Substitutions in a minibinder against 7,8-dihydroneopterin aldolase

The starting design was a 64-residue minibinder whose two helices lay against strands, loops and a helical segment of 7,8-dihydroneopterin aldolase from Chloroflexota. All structures and binding effects described here were computed, and experiments might show something different.

Target sequence: MDKVFIKDLRVQGILGIHEWERVTPREIVINVTLYADTRRAARTDDIADCVDYSAMAKKIRAHAESAARMTVEALANDLAEICLQEPKVRKVVVRVDKPGAVAEADTVGVEIERARPLKARPERSRRVRKEAGKGRGGEWQSK

Starting binder sequence: MKKYNKKEIKTILKDLAEQFKYYHRRLKETSSPKRKAKYRRLMKNVEKLGLEMSAQLEELERAQ

Backbone model:
């Protein structure tokens, strides 16, 4: 599946658990890979058929600047949820870096993968059945 | 500002030194005046906190 990406988006925000971190904005480096089918956009040459990475980058920046999360995991999960609000995006890989946080390491952080959840079944019910192998789920898989 | 013990202060000062080194490297690597100003602000914030922590450490060391 094709990848639309944002590389090394540098933002400033609060991230960390220590009291000094709660009041001291730091640089956060974000990498996002948006998995989408780009074949229609390639055929039509129409911006309406594209994944709008500029709009996505603005949303990511705004959230990272204001969320004040304690953990890289929580921030990365937030950003993945934001990315998956875009209907064209089927899966996202989000990496959040805290550069300069650990001596002798260029950076530390987390990289997560999230996919669109499967559409919920219609509530119009039928008798409940046990079925082996059902609910094998990629829709909440990455945790 | 919260008061820390000696061990905590030394850890914080080490972490701030690493942040300062990172921002200083970024300042040298960028030619954009806007981005340079950003890294100068980040470095100033780290320096201010470092001075506050150093003052606490000096106080604790005098008190033994």

On the binder's first helix, Ile12 and Leu16 rested on target Trp20, while Glu18 and Gln19 met the target loop running from Pro99 to Ala103. Further along, binder Tyr22, Tyr23 and Arg26 faced the strands bearing target Arg10 and Glu27. The second helix added contacts with target Gln12, Trp20 and Glu27. Each variant was compared with the baseline, meaning the best design up to that point.

Y22M replaced a first-helix tyrosine that hydrogen-bonded to target Arg10 and Glu27 and lay against Glu27 and Pro99. The predicted effect was strongly negative. The variant could not be placed reliably on the target, so its contacts were unknown, but methionine presumably could not stand in for the ring and its hydroxyl.

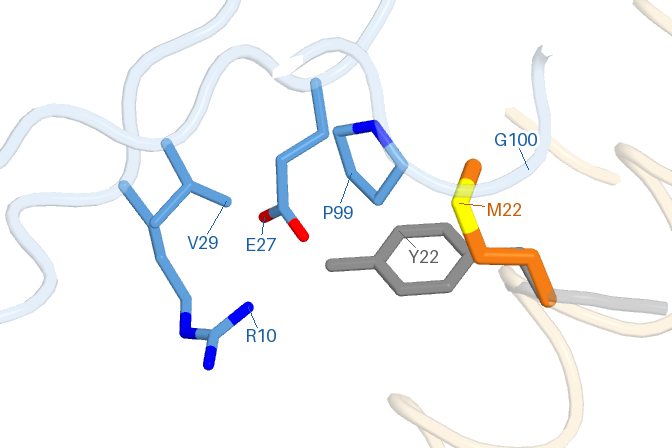
Y22M overlaid on the earlier design's pose, with the old side chain gray, the new one orange, and target residues including Arg10, Glu27 and Pro99 blue. The close-ups each come from a single predicted structure, whose polar contacts are dashed; the text goes by what most predictions agree on, which may be fewer bonds.

L16K put a lysine in place of the first-helix leucine that rested on target Trp20. It was predicted to strengthen binding and became the baseline. Lys16 only grazed target Thr24, but binder Tyr4 now met target Trp20 and binder Tyr23 settled against target Glu27. Binder Lys38 and Leu49 lost their packing on target Gln12 and Trp20, respectively. The benefit may have come from this rearrangement more than from the lysine's own contact.

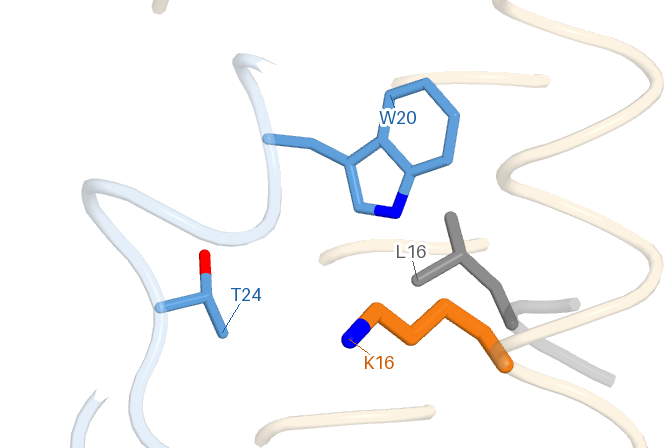
L16K beside target Trp20 and Thr24.

E18S shortened a first-helix glutamate that lay against target Gly100 and Ala103. The substitution was computed to be favorable and was carried forward with L16K. Ser18 kept the Ala103 contact and hydrogen-bonded to the backbone of Gly100. A small polar side chain probably suited the close approach to this loop, where glycine leaves the main chain accessible.

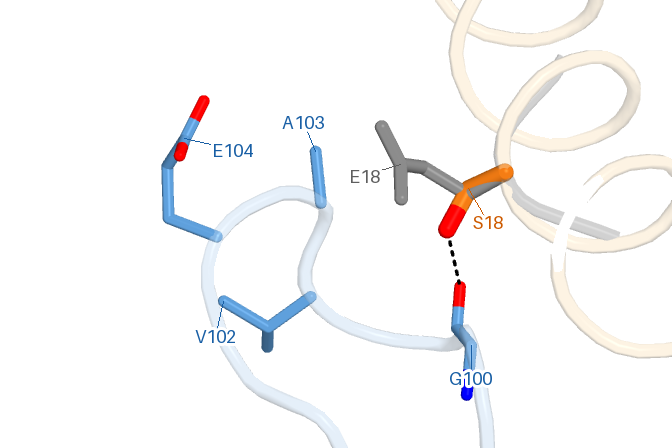
E18S with target Gly100, Val102, Ala103 and Glu104.

Q19Y exchanged a first-helix glutamine that, in this baseline, only brushed target Arg26 and Gly100. It was predicted to destabilize the complex greatly. Tyr19 contacted target Trp20, Arg26, Gly100 and Ala101 and hydrogen-bonded to that arginine, but binder Tyr4 and Tyr23 lost their packing on target Trp20 and Glu27. Accommodating the ring may have disturbed the fit elsewhere.

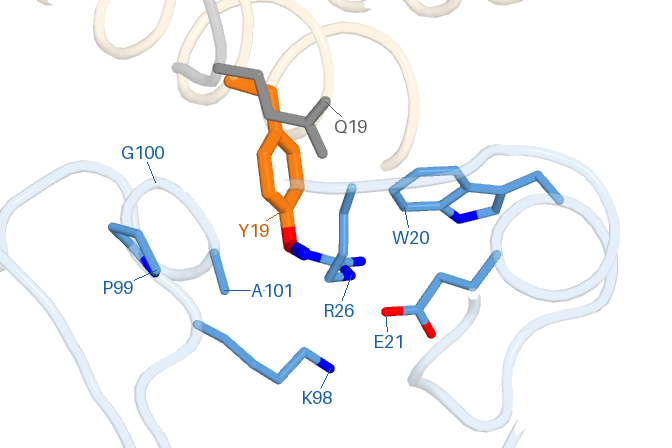
Q19Y among target Trp20, Arg26, Gly100 and Ala101.

Y23W enlarged a first-helix tyrosine that leaned on target Glu27 and hydrogen-bonded to its backbone. Binding was predicted to weaken sharply, and no dependable bound arrangement emerged. Tryptophan is bulkier and holds its hydrogen-bond donor in a different place, so it probably could not reproduce the tyrosine's fit along the strand.

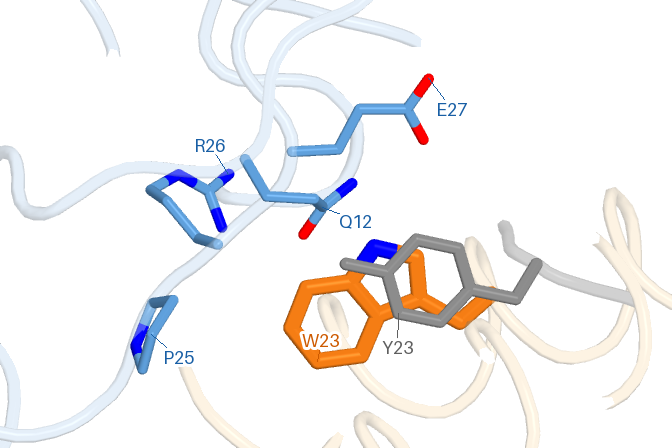
Y23W near target Gln12, Pro25, Arg26 and Glu27.

R26N removed a first-helix arginine that lay against target Arg10, with the two positive charges close together. This was predicted to be very harmful. Asn26 hydrogen-bonded to target Arg10 and binder Asp15 gained a salt bridge with target Arg26, although binder Arg35 now brought its own charge near Arg10. The contacts did not clearly explain the result. Arginines can stack despite their like charges, and such packing may have mattered here.

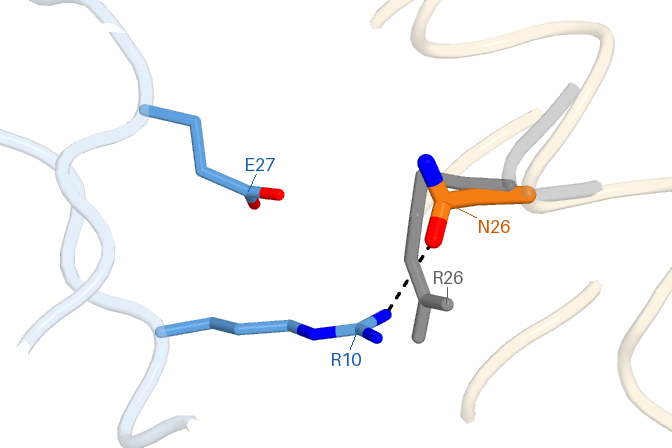
R26N facing target Arg10 and Glu27.

S18W placed a tryptophan where the binder's serine hydrogen-bonded to the backbone of target Gly100 and touched Ala103. It was computed to be highly unfavorable. Trp18 spread over target Gly100, Ala103 and Glu104 but lacked the hydrogen bond. Together with the comparison to glutamate, this suggested that small size and backbone bonding counted for more here than added surface.

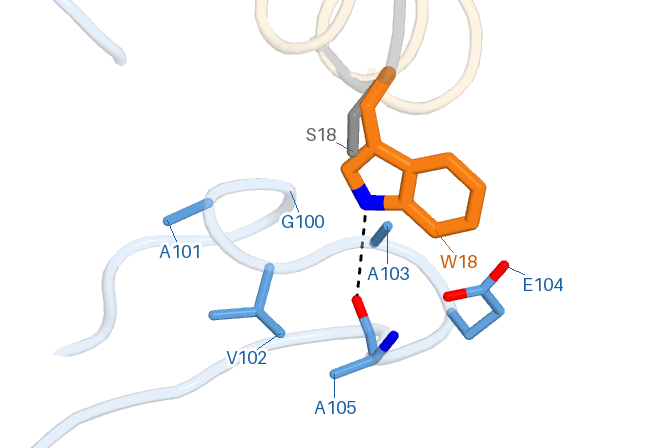
S18W along the target segment from Gly100 to Ala105.

D15A trimmed a first-helix aspartate that made only glancing contact with target Trp20, Arg26, Gly100 and Ala101. The predicted effect was negative. Binder Ala15 and Lys16 both came to rest on target Trp20, while binder Tyr4 left it. Losing that aromatic contact, or the carboxylate's attraction to target Arg26, could have been responsible.

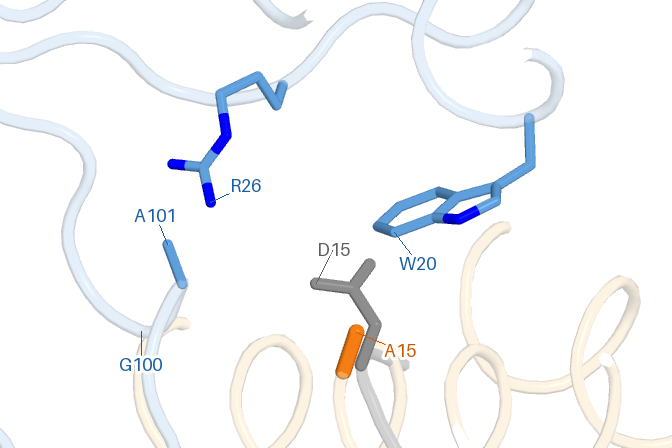
D15A with target Trp20, Arg26, Gly100 and Ala101.

K38G removed a second-helix side chain that formed a salt bridge with target Glu27. The substitution was predicted to stabilize the complex and joined L16K and E18S in the baseline. Gly38 had no lasting contact with the target. Elsewhere, binder Asp15 settled against target Ala101 and Val102, binder Lys2 traded its salt bridge with target Glu19 for a backbone hydrogen bond, and binder Glu8 no longer sat near that like-charged residue. Since glycine usually costs helix stability, the gain probably arose from these distant adjustments.

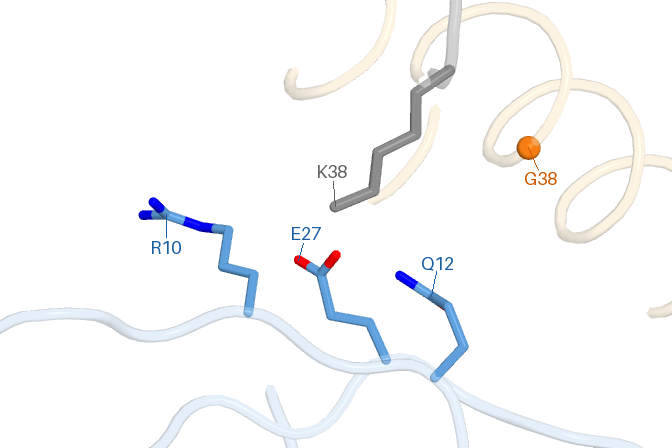
K38G opposite target Arg10, Gln12 and Glu27.

D15E lengthened the binder aspartate, which now lay on target Ala101 and Val102 and hydrogen-bonded to the backbone of Ala103. It was predicted to weaken binding. Glu15 merely skimmed target Gly100, Ala101 and Ala103, although binder Lys14 and Ser18 gained contact with Ala103. With the charge unchanged, the extra methylene probably put the carboxylate out of register with the loop.

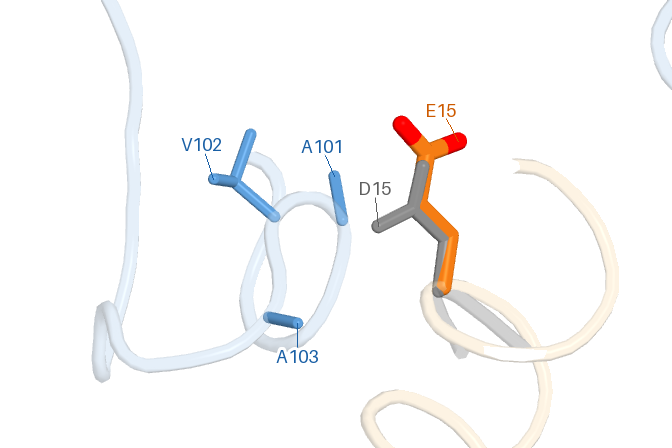
D15E beside target Ala101, Val102 and Ala103.

L49V shortened a second-helix leucine that was again touching target Trp20 in this baseline. The change was predicted to be harmless but offered no clear gain, and leucine was retained. Val49 still reached the tryptophan, as did binder Lys16, suggesting that either aliphatic side chain could serve.

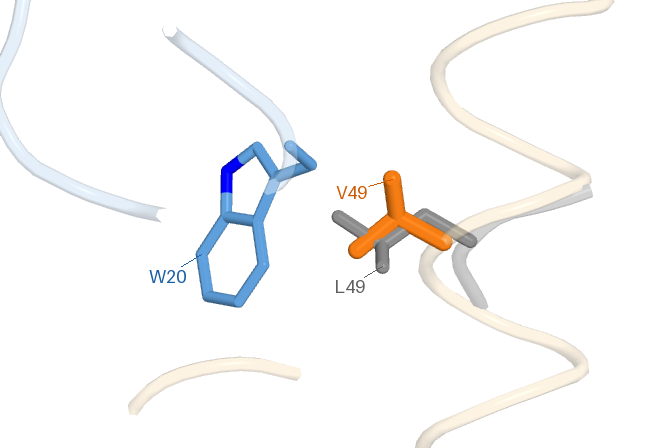
L49V next to target Trp20.

Y22F removed only the hydroxyl from binder Tyr22, which hydrogen-bonded to target Glu27 and rested on Glu27 and Pro99. The predicted effect was large and negative. Phe22 kept that packing and also touched target Gly100, but the hydrogen bond was gone and binder Asp15 came away from target Ala101 and Val102. A new salt bridge from binder Arg26 to target Glu27 did not compensate, which pointed to the hydroxyl as an important anchor.

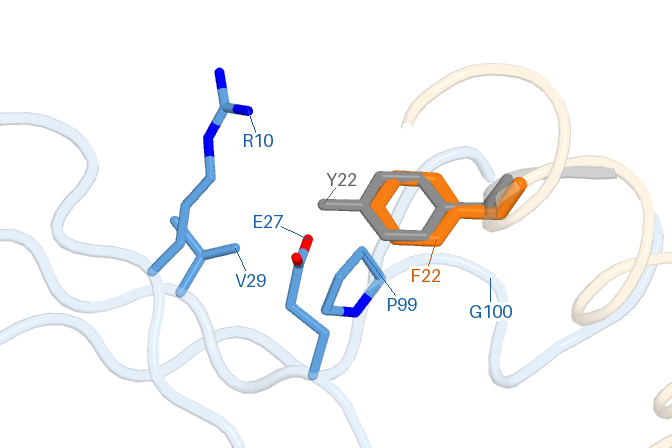
Y22F with target Arg10, Glu27, Pro99 and Gly100.

Y39Q replaced a second-helix tyrosine that both lay against target Glu27 and hydrogen-bonded to it. The variant was computed to be much less favorable than the baseline. Gln39 scarcely reached the glutamate, which again paired with binder Arg26. Although glutamine can donate hydrogen bonds, it apparently lacked the reach and flat surface of tyrosine.

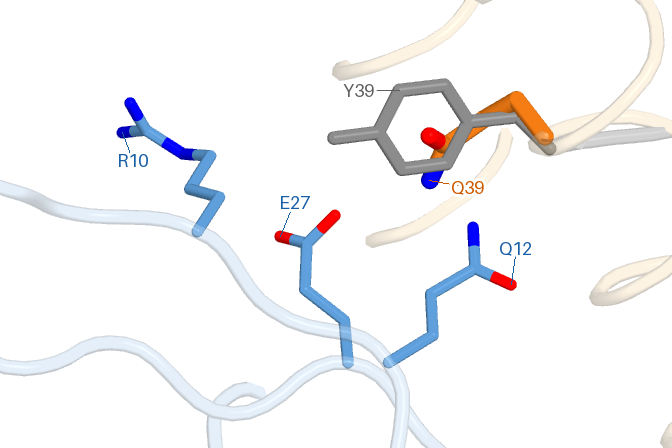
Y39Q near target Arg10, Gln12 and Glu27.

Y22S kept a hydroxyl at binder position 22 but removed the ring that sat on target Glu27 and Pro99. It was predicted to destabilize the complex severely. Ser22 made only faint contact with target Pro99 and Gly100 and did not bond to Glu27. Binder Asp15 also lost its packing on the target loop, and binder Ser18 its hydrogen bond there. Taken with methionine and phenylalanine, serine implied that this site needed the ring and hydroxyl together.

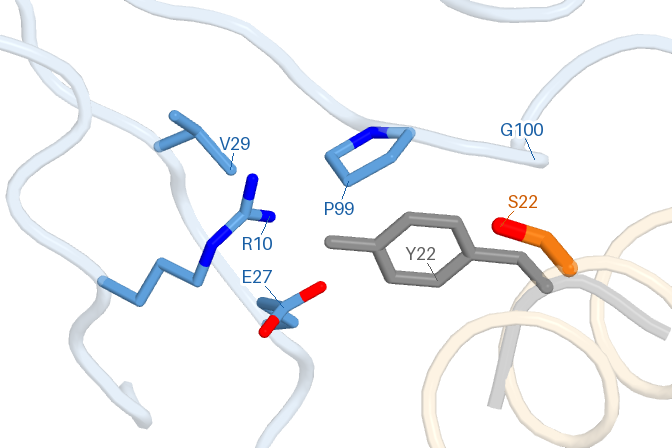
Y22S among target Arg10, Glu27, Val29 and Pro99.

Q19Y was tried again on the baseline containing K38G, where binder Gln19 shared a main-chain hydrogen bond with target Gly100. It was predicted to be very harmful here too. Tyr19 contacted target Trp20, Arg26, Gly100 and Ala101 and bonded to the arginine as before, while binder Tyr4 and Asp15 lost their packing. In both backgrounds, the larger residue seemed to gain contacts at the expense of other positions.

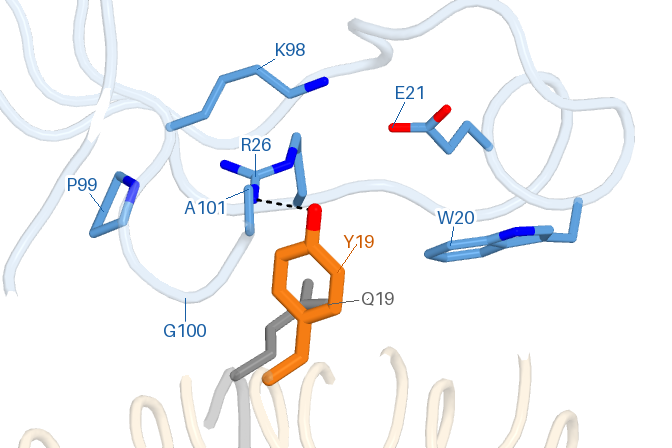
Q19Y with target Trp20, Arg26 and the segment from Lys98 to Ala101.

Y4R changed a tyrosine in the binder's N-terminal loop that leaned on target Trp20. The predicted effect was roughly neutral, and the substitution was not kept. Arg4 stayed against the tryptophan and formed a salt bridge with target Glu19, while binder Lys2 lost its backbone hydrogen bond to that glutamate. The gain and loss may have offset each other.

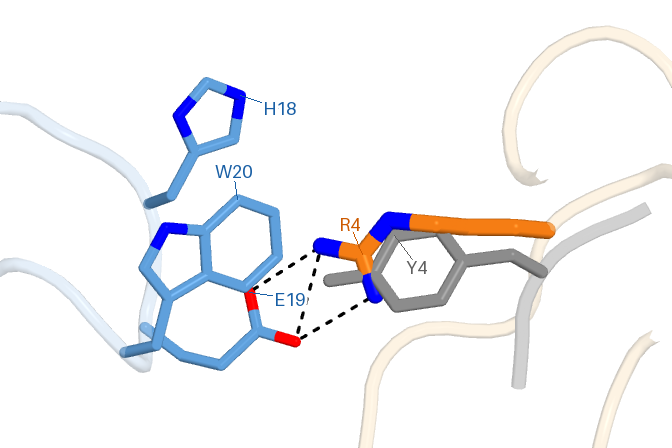
Y4R beside target His18, Glu19 and Trp20.

D15V introduced a branched, nonpolar residue where the binder aspartate touched target Ala101 and Val102 and bonded to the Ala103 backbone. Binding was predicted to weaken greatly. Val15 retained only the Ala101 contact, and binder Gln19 lost its main-chain hydrogen bond to target Gly100. Along with alanine and glutamate, this suggested that both the polarity and the short length of aspartate mattered.

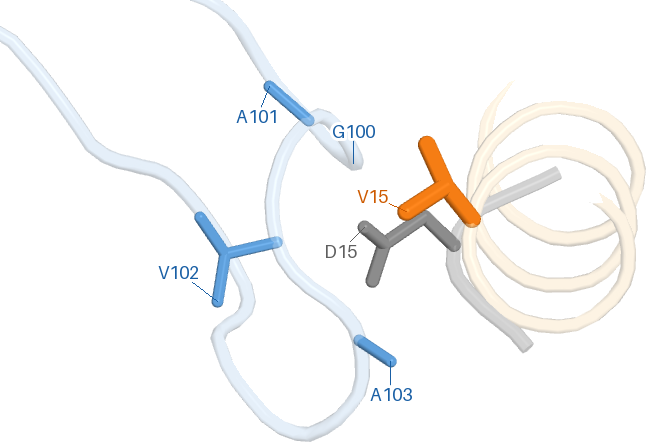
D15V along target Gly100, Ala101, Val102 and Ala103.

N45H replaced a second-helix asparagine that rested on target Thr24. Predicted binding was essentially unchanged, and asparagine was retained. His45 touched both Thr24 and Pro25 of the target, but the wider contact with this loop appeared to add little.

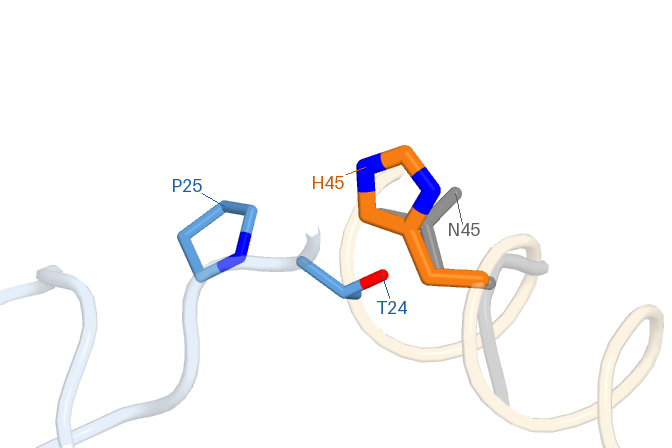
N45H next to target Thr24 and Pro25.

The best design overall was L16K/E18S/K38G. It was computed to be far more favorable than the starting design, and its interface was predicted with confidence.

Final binder sequence: MKKYNKKEIKTILKDKASQFKYYHRRLKETSSPKRKAGYRRLMKNVEKLGLEMSAQLEELERAQ

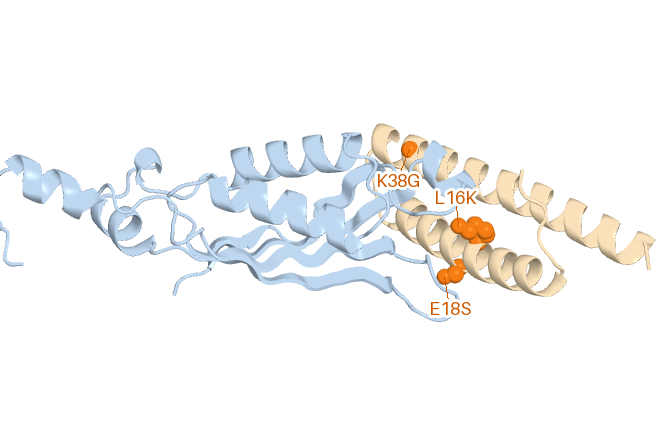
The whole final complex, with the target pale blue, the binder pale orange, and the side chains that differ from the start as orange spheres.

The predictions favored a binder that surrounds target Glu27 with tyrosines at positions 22, 23 and 39, each supplying both packing and a hydrogen bond. Every replacement tried at these sites carried a large predicted penalty, as did exchanging binder Arg26 for asparagine opposite target Arg10. Against the target loop from Gly100 to Ala103, they favored short polar side chains that bond to the backbone, namely aspartate at binder position 15 and serine at 18, with glutamine kept at 19. They argued against large aromatics at 18 or 19 and against a longer or nonpolar residue at 15.

Around target Trp20, covered by binder Tyr4, Ile12 and Leu49, the predictions were more permissive, accepting arginine at 4 and valine at 49. Histidine was likewise tolerated at binder position 45, beside target Thr24. Lysine at 16 and glycine at 38 were preferred despite making little or no direct contact, apparently through their effects on the rest of the interface. Overall, the predictions favored preserving the tyrosine anchors and the close fit to the target's loop backbone over adding contacts with larger side chains.